# A nanobody against a putative Se/S carrier protein-like domain

The target is a putative Se/S carrier protein-like domain-containing protein from Halanaerobiales, and the sequence used may be one domain of it.

Target sequence: MFEEEYKLIVFDSTHHSLTAEDILKDAGYKIMMVPVLPEISADCGIAIKLEKQVKTTKLLGKLNKKGIELAGLYQVLVEKKEKKIKRLD

The binder is a nanobody (VHH) of 115 residues.

Starting design: QLQLVESGGGLVQAGGSMRLSCAASRNIINYIMGWHRQAPGKQRELVAKIFESRARYADSVKGRFTISRDNTKNTVYLQMNSLKVEDTAVYYCAARPLGSPETYWGQGTQVTVSS

Here is the predicted structure of the unmutated complex.
């Protein structure tokens, strides 16, 4: 019935996650700070959630210019109680 | 419902120091906590934010201000050193739960820096 699809940006540190939040908000992106999914990393941390339609090429370019390294970019599909996770980068 | 109460503001001479406190009514472990400020006629701006032990600061306060937290007291602090007249503002505590667009705000505390 309900189906959720979104993108996640995972960073190599919480400091980079907080810095990336500022960069993306200043650039006008609609983002949400969320916990890193345990299926992606056993460590605690913050990831950035984006709507599925957000194009990431320019976004990642902005982060790269500021020296922000990603741990990964993922597509997440939620169907019923299951998550299907695909790495995009 | 998360309630936030700021304290510690007041009048201080330029070059002086002041410590603000923000007491939360609940556990703040899964919140990004922060301090914002609003000077007369200006937009509210981020001063500092913290999650766990990691913090980020506005350029204008970097090296002078330190945000910290005490999870056992559900309290966040802002240590402000080397204060300038330009730091005069109402300072607001903010709490943002992960996974939600909501921001909870305190009532604010006035900080006035005199030359």
């Amino acid at each position: 019935m309900f189906e959720e699809e979104y993108k996640l940006i995972v960073f190599d540190s919480t400091h980079h996650s907080l810095t990336a939040e500022d960069i993306l908000k200043d650039a006008g992106y609609k983002i949400m700070m969320v916990p890193v999914l345990p299926e992606i990393s056993a460590d605690c941390g913050i990831a950035i959630k984006l709507e599925k339609q957000v194009k990431t090429t320019k976004l990642l370019g902005k982060l790269n210019k500021k020296g922000i390294e990603l741990a990964g970019l993922y597509q997440v599909l939620v169907e019923k109680k299951e998550k299907k996770i695909k790495r995009l980068d | 419902q998360l309630q936030l109460v700021e304290s510690g503001g007041g009048l201080v001479q330029a070059g002086g120091s002041m410590r603000l406190s923000c007491a939360a009514s609940r556990n703040i472990i899964n919140y990004i906590m922060g301090w914002h400020r609003q000077a007369p006629g200006k937009q509210r701006e981020l001063v500092a934010k913290i999650f766990e032990s990691r913090a980020r600061y506005a350029d204008s306060v970097k090296g002078r201000f330190t945000i910290s937290r005490d999870n056992t007291k559900n309290t966040v602090y802002l240590q402000m050193n080397s204060l300038k007249v330009e730091d005069t503002a109402v300072y607001y505590c903010a709490a943002r739960p992960l996974g939600s667009p909501e921001t909870y705000w305190g009532q604010g505390t006035q900080v006035t820096v005199s030359s």

The target's site has a helical side, with Thr14, His15, Leu18, Thr19 and the charged Glu21, Asp22 and Lys25. Beside it lies a largely hydrophobic strand surface made of Met32, Met33, Val34, Pro35 and Ile46, bordered by loop residues including Lys30, Ile31 and Glu51. Numbering is sequential along each chain and follows no antibody scheme. All structures and binding outcomes here come from computation, not from experiment.

At the start, the binder's CDR2 mainly faces the helix, its CDR3 reaches from the helix to the strands, and Ile32 of CDR1 touches both surfaces.

## CDR3, the charged helix and the strands

The first mutant combines Arg96Glu and Pro101Trp in CDR3, and predicted binding is improved. Binder Arg96 forms a salt bridge with target Glu21 but lies near the like-charged Lys25. Glutamate reverses this arrangement, pairing with Lys25 while sitting close to Glu21. At binder position 101, proline only grazes target Met32, whereas the broad tryptophan ring rests against Lys30, Ile31 and Met32. Either the new pairing or the added packing could account for the gain, which comes even though binder Ile32 loses touch with target Ile46. Both changes are kept, and this mutant becomes the running best.

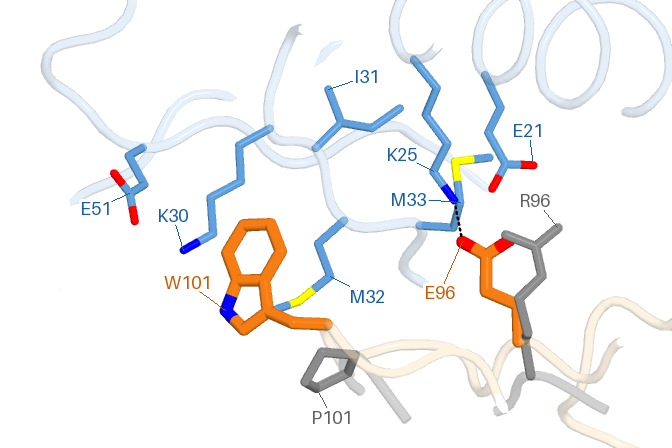
Arg96Glu and Pro101Trp near target Glu21, Lys25, Lys30, Ile31 and Met32, with old side chains gray, new ones orange and target residues blue. In every panel, a dashed line is a polar contact in that particular model; the text follows the consensus of the predictions, so the two can differ.

Arg54Lys in CDR2, together with Leu98Asn in CDR3, is predicted to weaken binding greatly. In the running best, binder Arg54 lies against target Thr14, and binder Leu98 nestles among target Met33, Pro35 and Ile46. The mutant cannot be placed reliably on the target, so its contacts are unknown. A polar amide on that hydrophobic patch seems a likelier cause than the conservative lysine, though the two are not tested apart. Neither is kept.

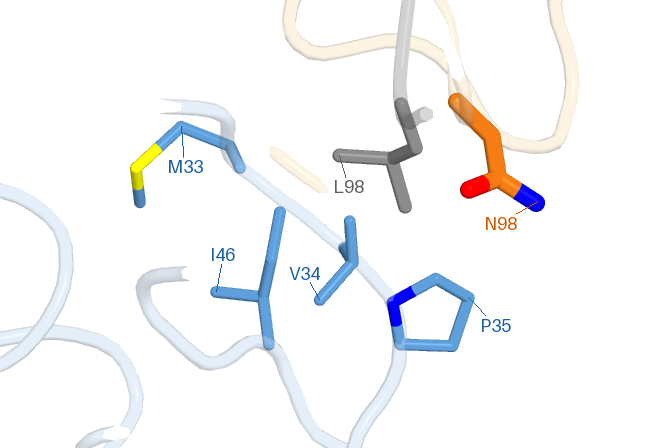
Leu98Asn beside target Met33, Val34, Pro35 and Ile46.

With Leu98His alone, predicted affinity is much lower, and leucine stays. Again no dependable model of the complex emerges, but here the loss belongs to a single position. Histidine is flat and polar, and it probably finds too little on the target's Met33, Pro35 and Ile46 to repay the cost of leaving water.

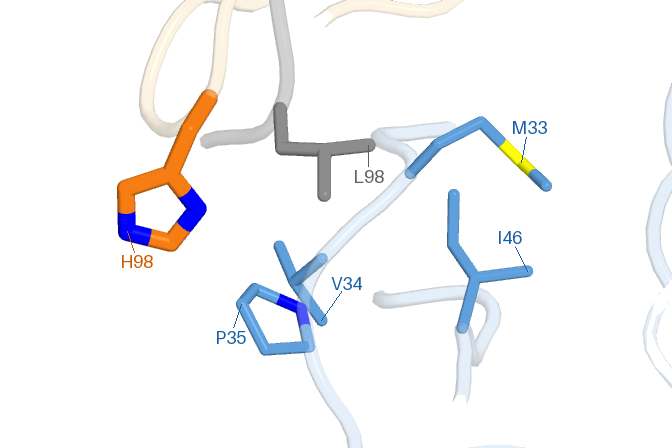
Leu98His with target Met33, Val34, Pro35 and Ile46.

## CDR1, between helix and strand

Pairing Ile32Arg in CDR1 with Ala55Thr in CDR2 is predicted to destabilize the complex severely. Binder Ile32 normally sits against target Leu18 and Met33, while binder Ala55 only skims target His15. The mutant's position on the target is uncertain. Burying a long, charged side chain between hydrophobic residues is a plausible cause, but a share for threonine cannot be excluded. Both changes are dropped.

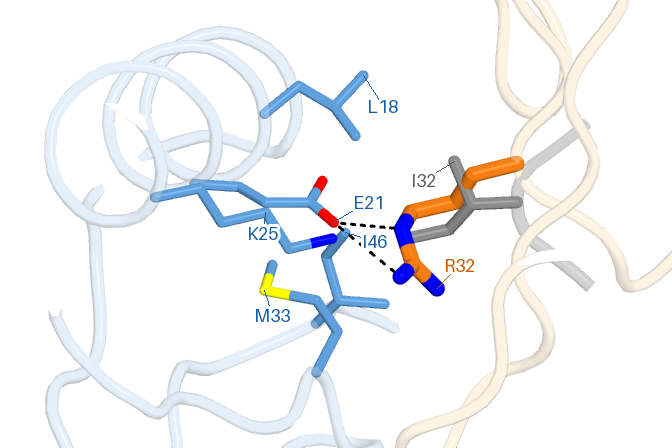
Ile32Arg among target Leu18, Glu21, Lys25, Met33 and Ile46.

The single mutant Ile32Tyr is predicted to bind far more weakly than the running best and is set aside. It yields no trustworthy arrangement from which to read contacts. Since tyrosine is uncharged, the result suggests that the space by target Leu18 and Met33 is also sensitive to size and shape.

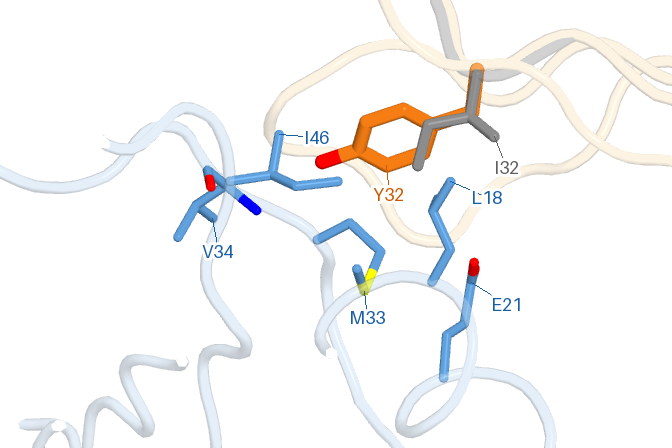
Ile32Tyr, laid onto the earlier design's pose, with target Leu18, Glu21, Met33, Val34 and Ile46.

Tyr31Asn, at the neighbouring CDR1 position, is predicted to strengthen binding. Neither tyrosine nor asparagine makes a lasting contact with the target, so the contacts do not explain the gain. An indirect effect on the loop's shape is possible. Asn31 joins Glu96 and Trp101 in the running best.

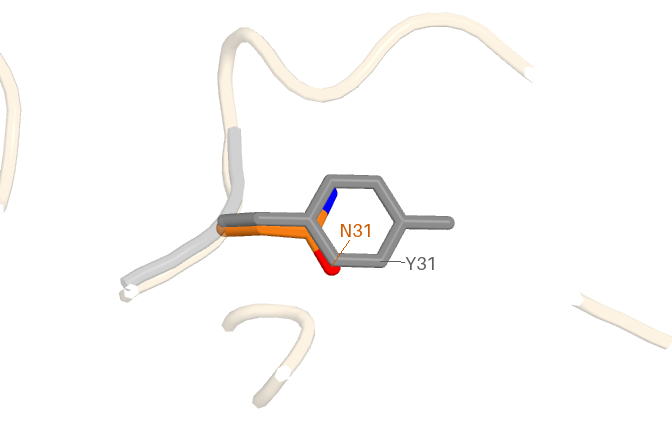
Tyr31Asn, with no target residue near enough to be drawn.

## Charge pairs and packing in CDR2 and CDR3

When Glu96Gln and Trp101Gly are made together, predicted binding is reduced. Glutamine gives up the salt bridge to target Lys25, although it also removes the like-charge encounter with Glu21 and hydrogen bonds to that residue. Glycine barely reaches target Met32, where tryptophan covers Lys30, Ile31, Met32 and Glu51 in the running best. Binder Ile32 regains target Ile46, but this apparently does not offset the lost charge pair, the lost packing, or both. The running best stands.

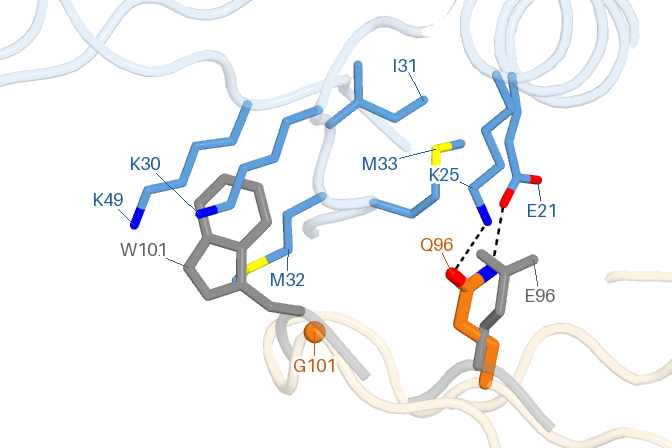
Glu96Gln and Trp101Gly with target Glu21, Lys25, Lys30, Ile31 and Met32.

The CDR2 changes Lys49Leu and Phe51Arg lower predicted affinity sharply. Binder Lys49 forms salt bridges with target Glu21 and Asp22, lies along Leu18 and hydrogen bonds to the Leu18 backbone. Binder Phe51 spans target Thr14 and Ile46. The mutant has no reliable bound position, but leucine cannot supply lysine's polar interactions, and arginine brings a charge to a mostly nonpolar contact. Either could be costly, and both are discarded.

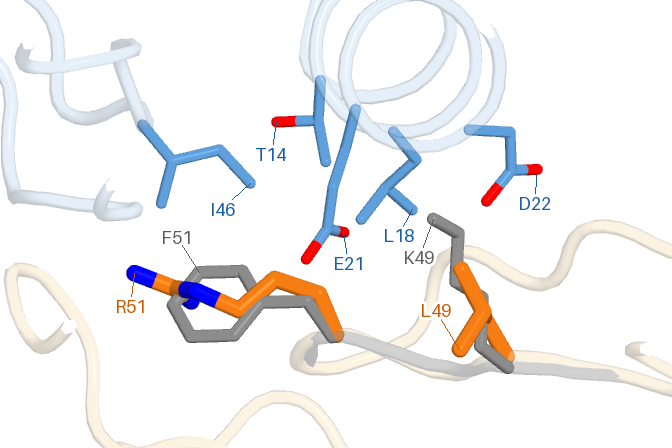
Lys49Leu and Phe51Arg, laid onto the earlier design's pose, with target Thr14, Leu18, Glu21, Asp22 and Ile46.

Lys49Val with Gly99Asp is predicted to weaken binding greatly, and neither change is carried forward. The modelled complex is too uncertain to show new contacts. Valine has no charge to offer target Glu21 and Asp22. In CDR3, binder Gly99 makes a backbone-to-backbone hydrogen bond with target Met33, a close approach that an added side chain might disturb. The pair does not reveal which change matters more.

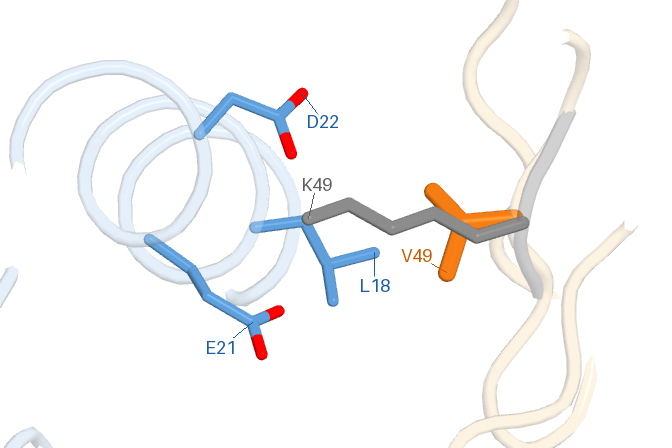
Lys49Val, laid onto the earlier design's pose, with target Leu18, Glu21 and Asp22.

For Phe51Gly plus Glu96Asp, predicted binding is strongly reduced. Aspartate keeps the salt bridge to target Lys25 and remains near Glu21. Glycine, however, loses the ring's packing on target Thr14 and Ile46 and only brushes Leu18. Binder Leu98 also loses target Val34 and Ile46, while binder Thr103 gains a hydrogen bond to target Lys25. The thinner hydrophobic contact points to the missing phenylalanine, though the shorter acid may contribute. The mutant is not kept.

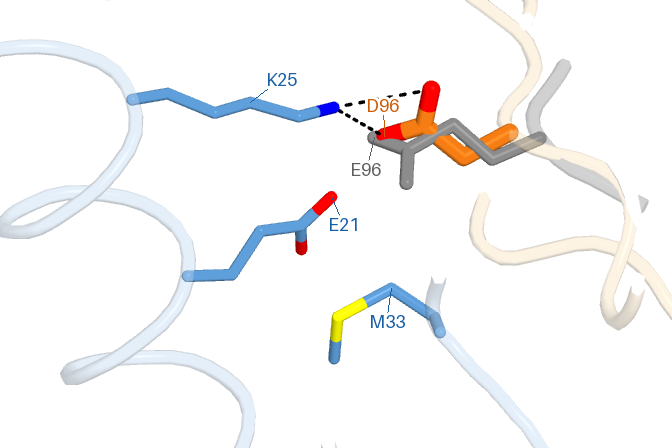
Glu96Asp beside target Glu21, Lys25 and Met33.

A mutant carrying Glu96Arg and Trp101Met is predicted to bind much more weakly. Arginine restores the starting salt bridge to target Glu21, along with the like-charge approach to Lys25. Methionine still touches target Lys30, Ile31 and Met32 but not Glu51, and binder Ile32 picks up target Ile46. Because most of the packing at 101 survives, the result hints that position 96 favors an acid over arginine, although a flexible methionine may also be a poor substitute for a ring. Glu96 and Trp101 remain.

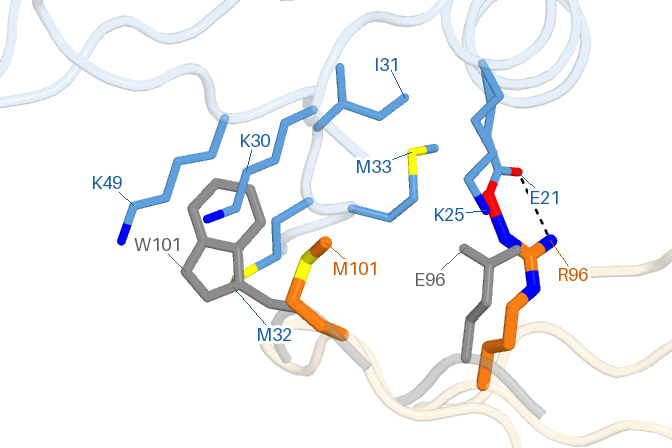
Glu96Arg and Trp101Met with target Glu21, Lys25, Lys30, Ile31 and Met32.

## Around the target's Met32 and Met33

Ser100Arg in CDR3 leaves predicted binding essentially unchanged. Serine and arginine both make only glancing contact with target Met32, so the longer side chain appears to find neither a partner nor an obstacle. The running best retains serine.

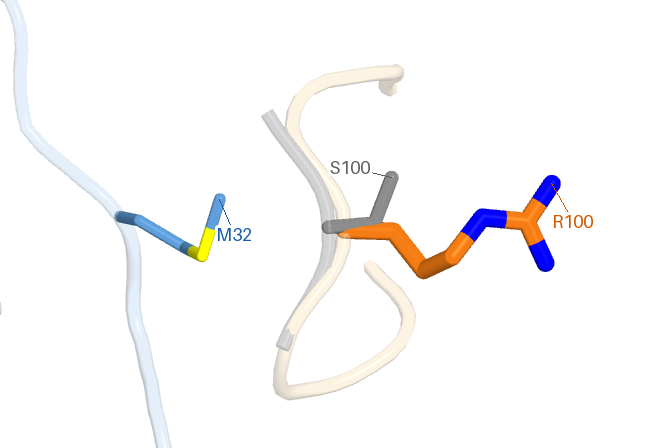
Ser100Arg next to target Met32.

Ile32Trp in CDR1 is predicted to destabilize the complex severely, so isoleucine stays. Its fit against target Leu18 and Met33 gives way to a complex that cannot be modelled with confidence. Arginine, tyrosine and tryptophan differ in chemistry but are all larger than isoleucine, which makes crowding a reasonable shared explanation.

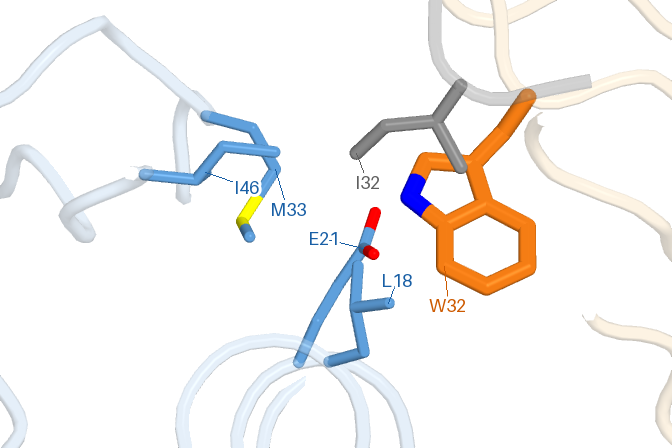
Ile32Trp among target Leu18, Glu21, Met33 and Ile46.

## The helix face and the bordering loop

With Arg54Gln in CDR2 and Trp101Tyr in CDR3, predicted affinity is higher. Glutamine preserves the contact with target Thr14 and adds a hydrogen bond to the backbone of His15. Tyrosine no longer reaches target Glu51 but keeps an aromatic face against Lys30, Ile31 and Met32. The new hydrogen bond is an attractive explanation, yet neither change is tested alone. Both enter the running best.

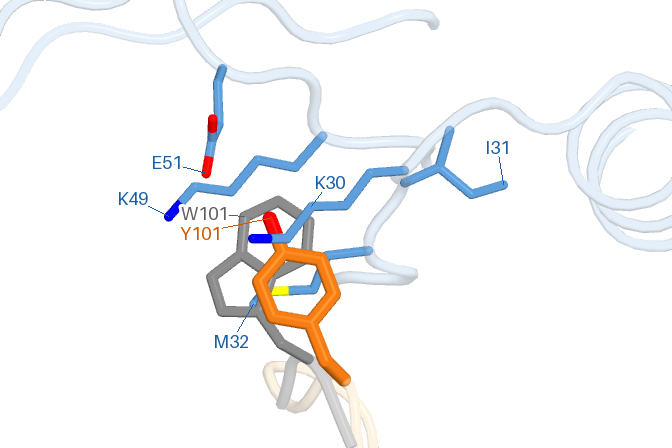
Trp101Tyr with target Lys30, Ile31, Met32, Lys49 and Glu51.

Arg56Thr in CDR2 makes little difference to predicted affinity. Binder Arg56 lies across target Leu18, Thr19 and Asp22, with a hydrogen bond to Thr19 and a salt bridge to Asp22. Threonine loses those polar links and settles against target His15 and Leu18. Its packing may compensate, or the salt bridge may be worth little once competition from water is counted. Arg56 is retained.

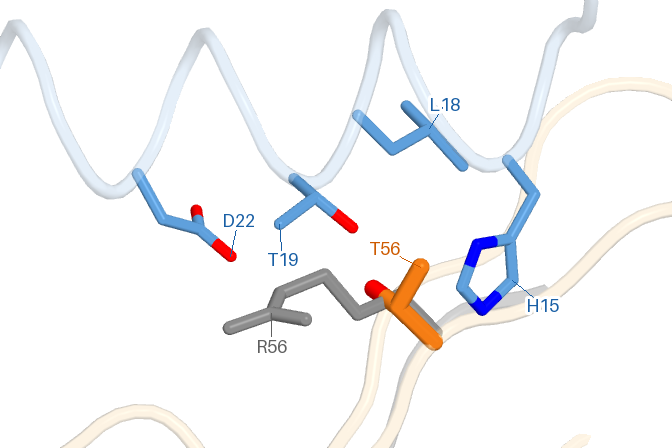
Arg56Thr beside target His15, Leu18, Thr19 and Asp22.

Together, Ala55Glu and Tyr101Asp are predicted to weaken binding. Like alanine, glutamate at 55 hardly touches target His15, but its binder neighbour Gln54 loses the hydrogen bond to the His15 backbone. Aspartate at 101 keeps target Met32 and gives up Lys30 and Ile31, forming no salt bridge with the lysine despite its opposite charge. Losses at either location could explain the result, and neither change is adopted.

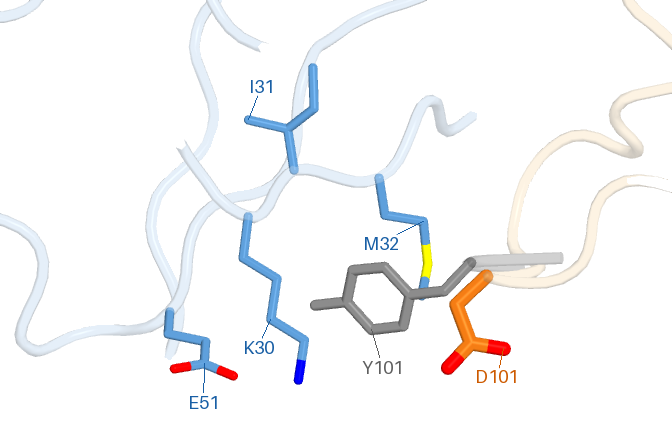
Tyr101Asp with target Lys30, Ile31, Met32 and Glu51.

Lys49Phe on its own greatly reduces predicted binding and is rejected. The ring still lies against target Leu18, but the salt bridges to Glu21 and Asp22 and the hydrogen bond to the Leu18 backbone disappear. Nearby, binder Arg56 trades packing on target Asp22 for His15, and binder Gln54 gains a hydrogen bond to target Thr14. Hydrophobic contact apparently cannot replace lysine's charged tip, a reading that also fits the paired mutants with leucine and valine here.

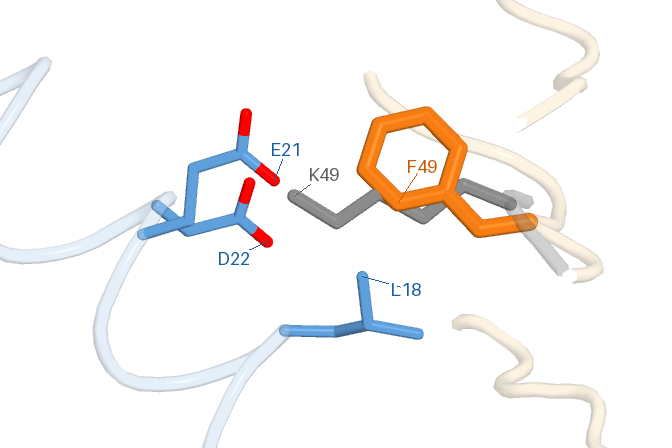
Lys49Phe facing target Leu18, Glu21 and Asp22.

The Ala55Ser mutant is predicted to bind about as tightly as the running best. Where alanine merely grazes target His15, serine hydrogen bonds to it through its own backbone, and binder Ile32 gains contact with target Ile46. These additions bring no clear benefit, a reminder that an extra hydrogen bond need not improve an interface. Alanine stays.

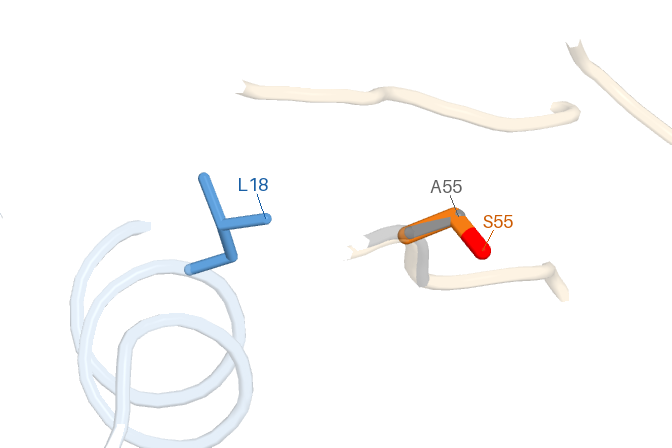
Ala55Ser with target Leu18.

## The hydrophobic centre

Combining Ile32Met in CDR1 with Leu98Ile in CDR3 gives a much lower predicted affinity. Methionine keeps the contacts with target Leu18 and Met33 and adds Glu21. Isoleucine at 98 touches target Met33, Val34, Pro35 and Ile46, just as leucine does. The visible loss is the hydrogen bond from binder Gln54 to the target's His15 backbone, so the contacts hardly explain so large a drop. The longer methionine or the differently branched isoleucine may fit less well, and neither is kept.

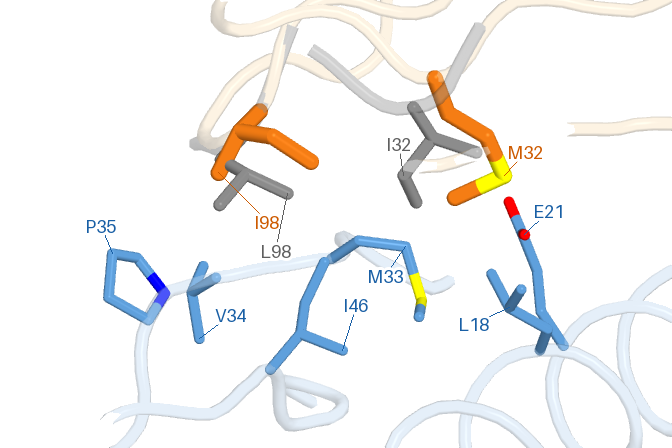
Ile32Met and Leu98Ile with target Leu18, Glu21, Met33, Val34, Pro35 and Ile46.

## The whole interface

The best design overall is the one formed by adding Arg54Gln and Trp101Tyr. It differs from the start by Tyr31Asn, Arg54Gln, Arg96Glu and Pro101Tyr. It is predicted to bind far more tightly than the starting design, and its interface is modelled with confidence.

Final design: QLQLVESGGGLVQAGGSMRLSCAASRNIINNIMGWHRQAPGKQRELVAKIFESQARYADSVKGRFTISRDNTKNTVYLQMNSLKVEDTAVYYCAAEPLGSYETYWGQGTQVTVSS

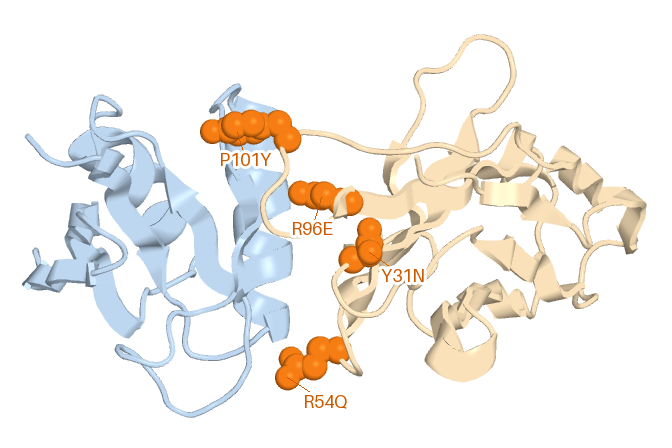
The whole final complex, with the target pale blue, the binder pale orange and side chains that differ from the start shown as orange spheres.

The predictions favor a closely fitted hydrophobic centre, with binder Ile32 on target Leu18 and Met33, and binder Leu98 on target Met33, Val34, Pro35 and Ile46. Binder Phe51, against target Thr14 and Ile46, and binder Gly99, bonded to the target's Met33 backbone, also look worth keeping, although both are changed only in pairs.

Along the helix, the clearest predicted need is lysine at binder position 49, facing target Glu21 and Asp22. Paired changes also favor glutamate at 96 opposite target Lys25, glutamine at 54 by the target's His15 backbone, and an aromatic ring at 101 over target Lys30, Ile31 and Met32. Binder Asn31 is favored for no visible reason, while positions 55, 56 and 100 each tolerate the single change tried.

The changes to avoid, according to the predictions, are large side chains at binder position 32, polar ones at 98, loss of the positive charge at 49 and, less certainly, removal of the rings at 51 and 101. Even conservative hydrophobic changes at 32 and 98 are predicted to cost much of the affinity when made together.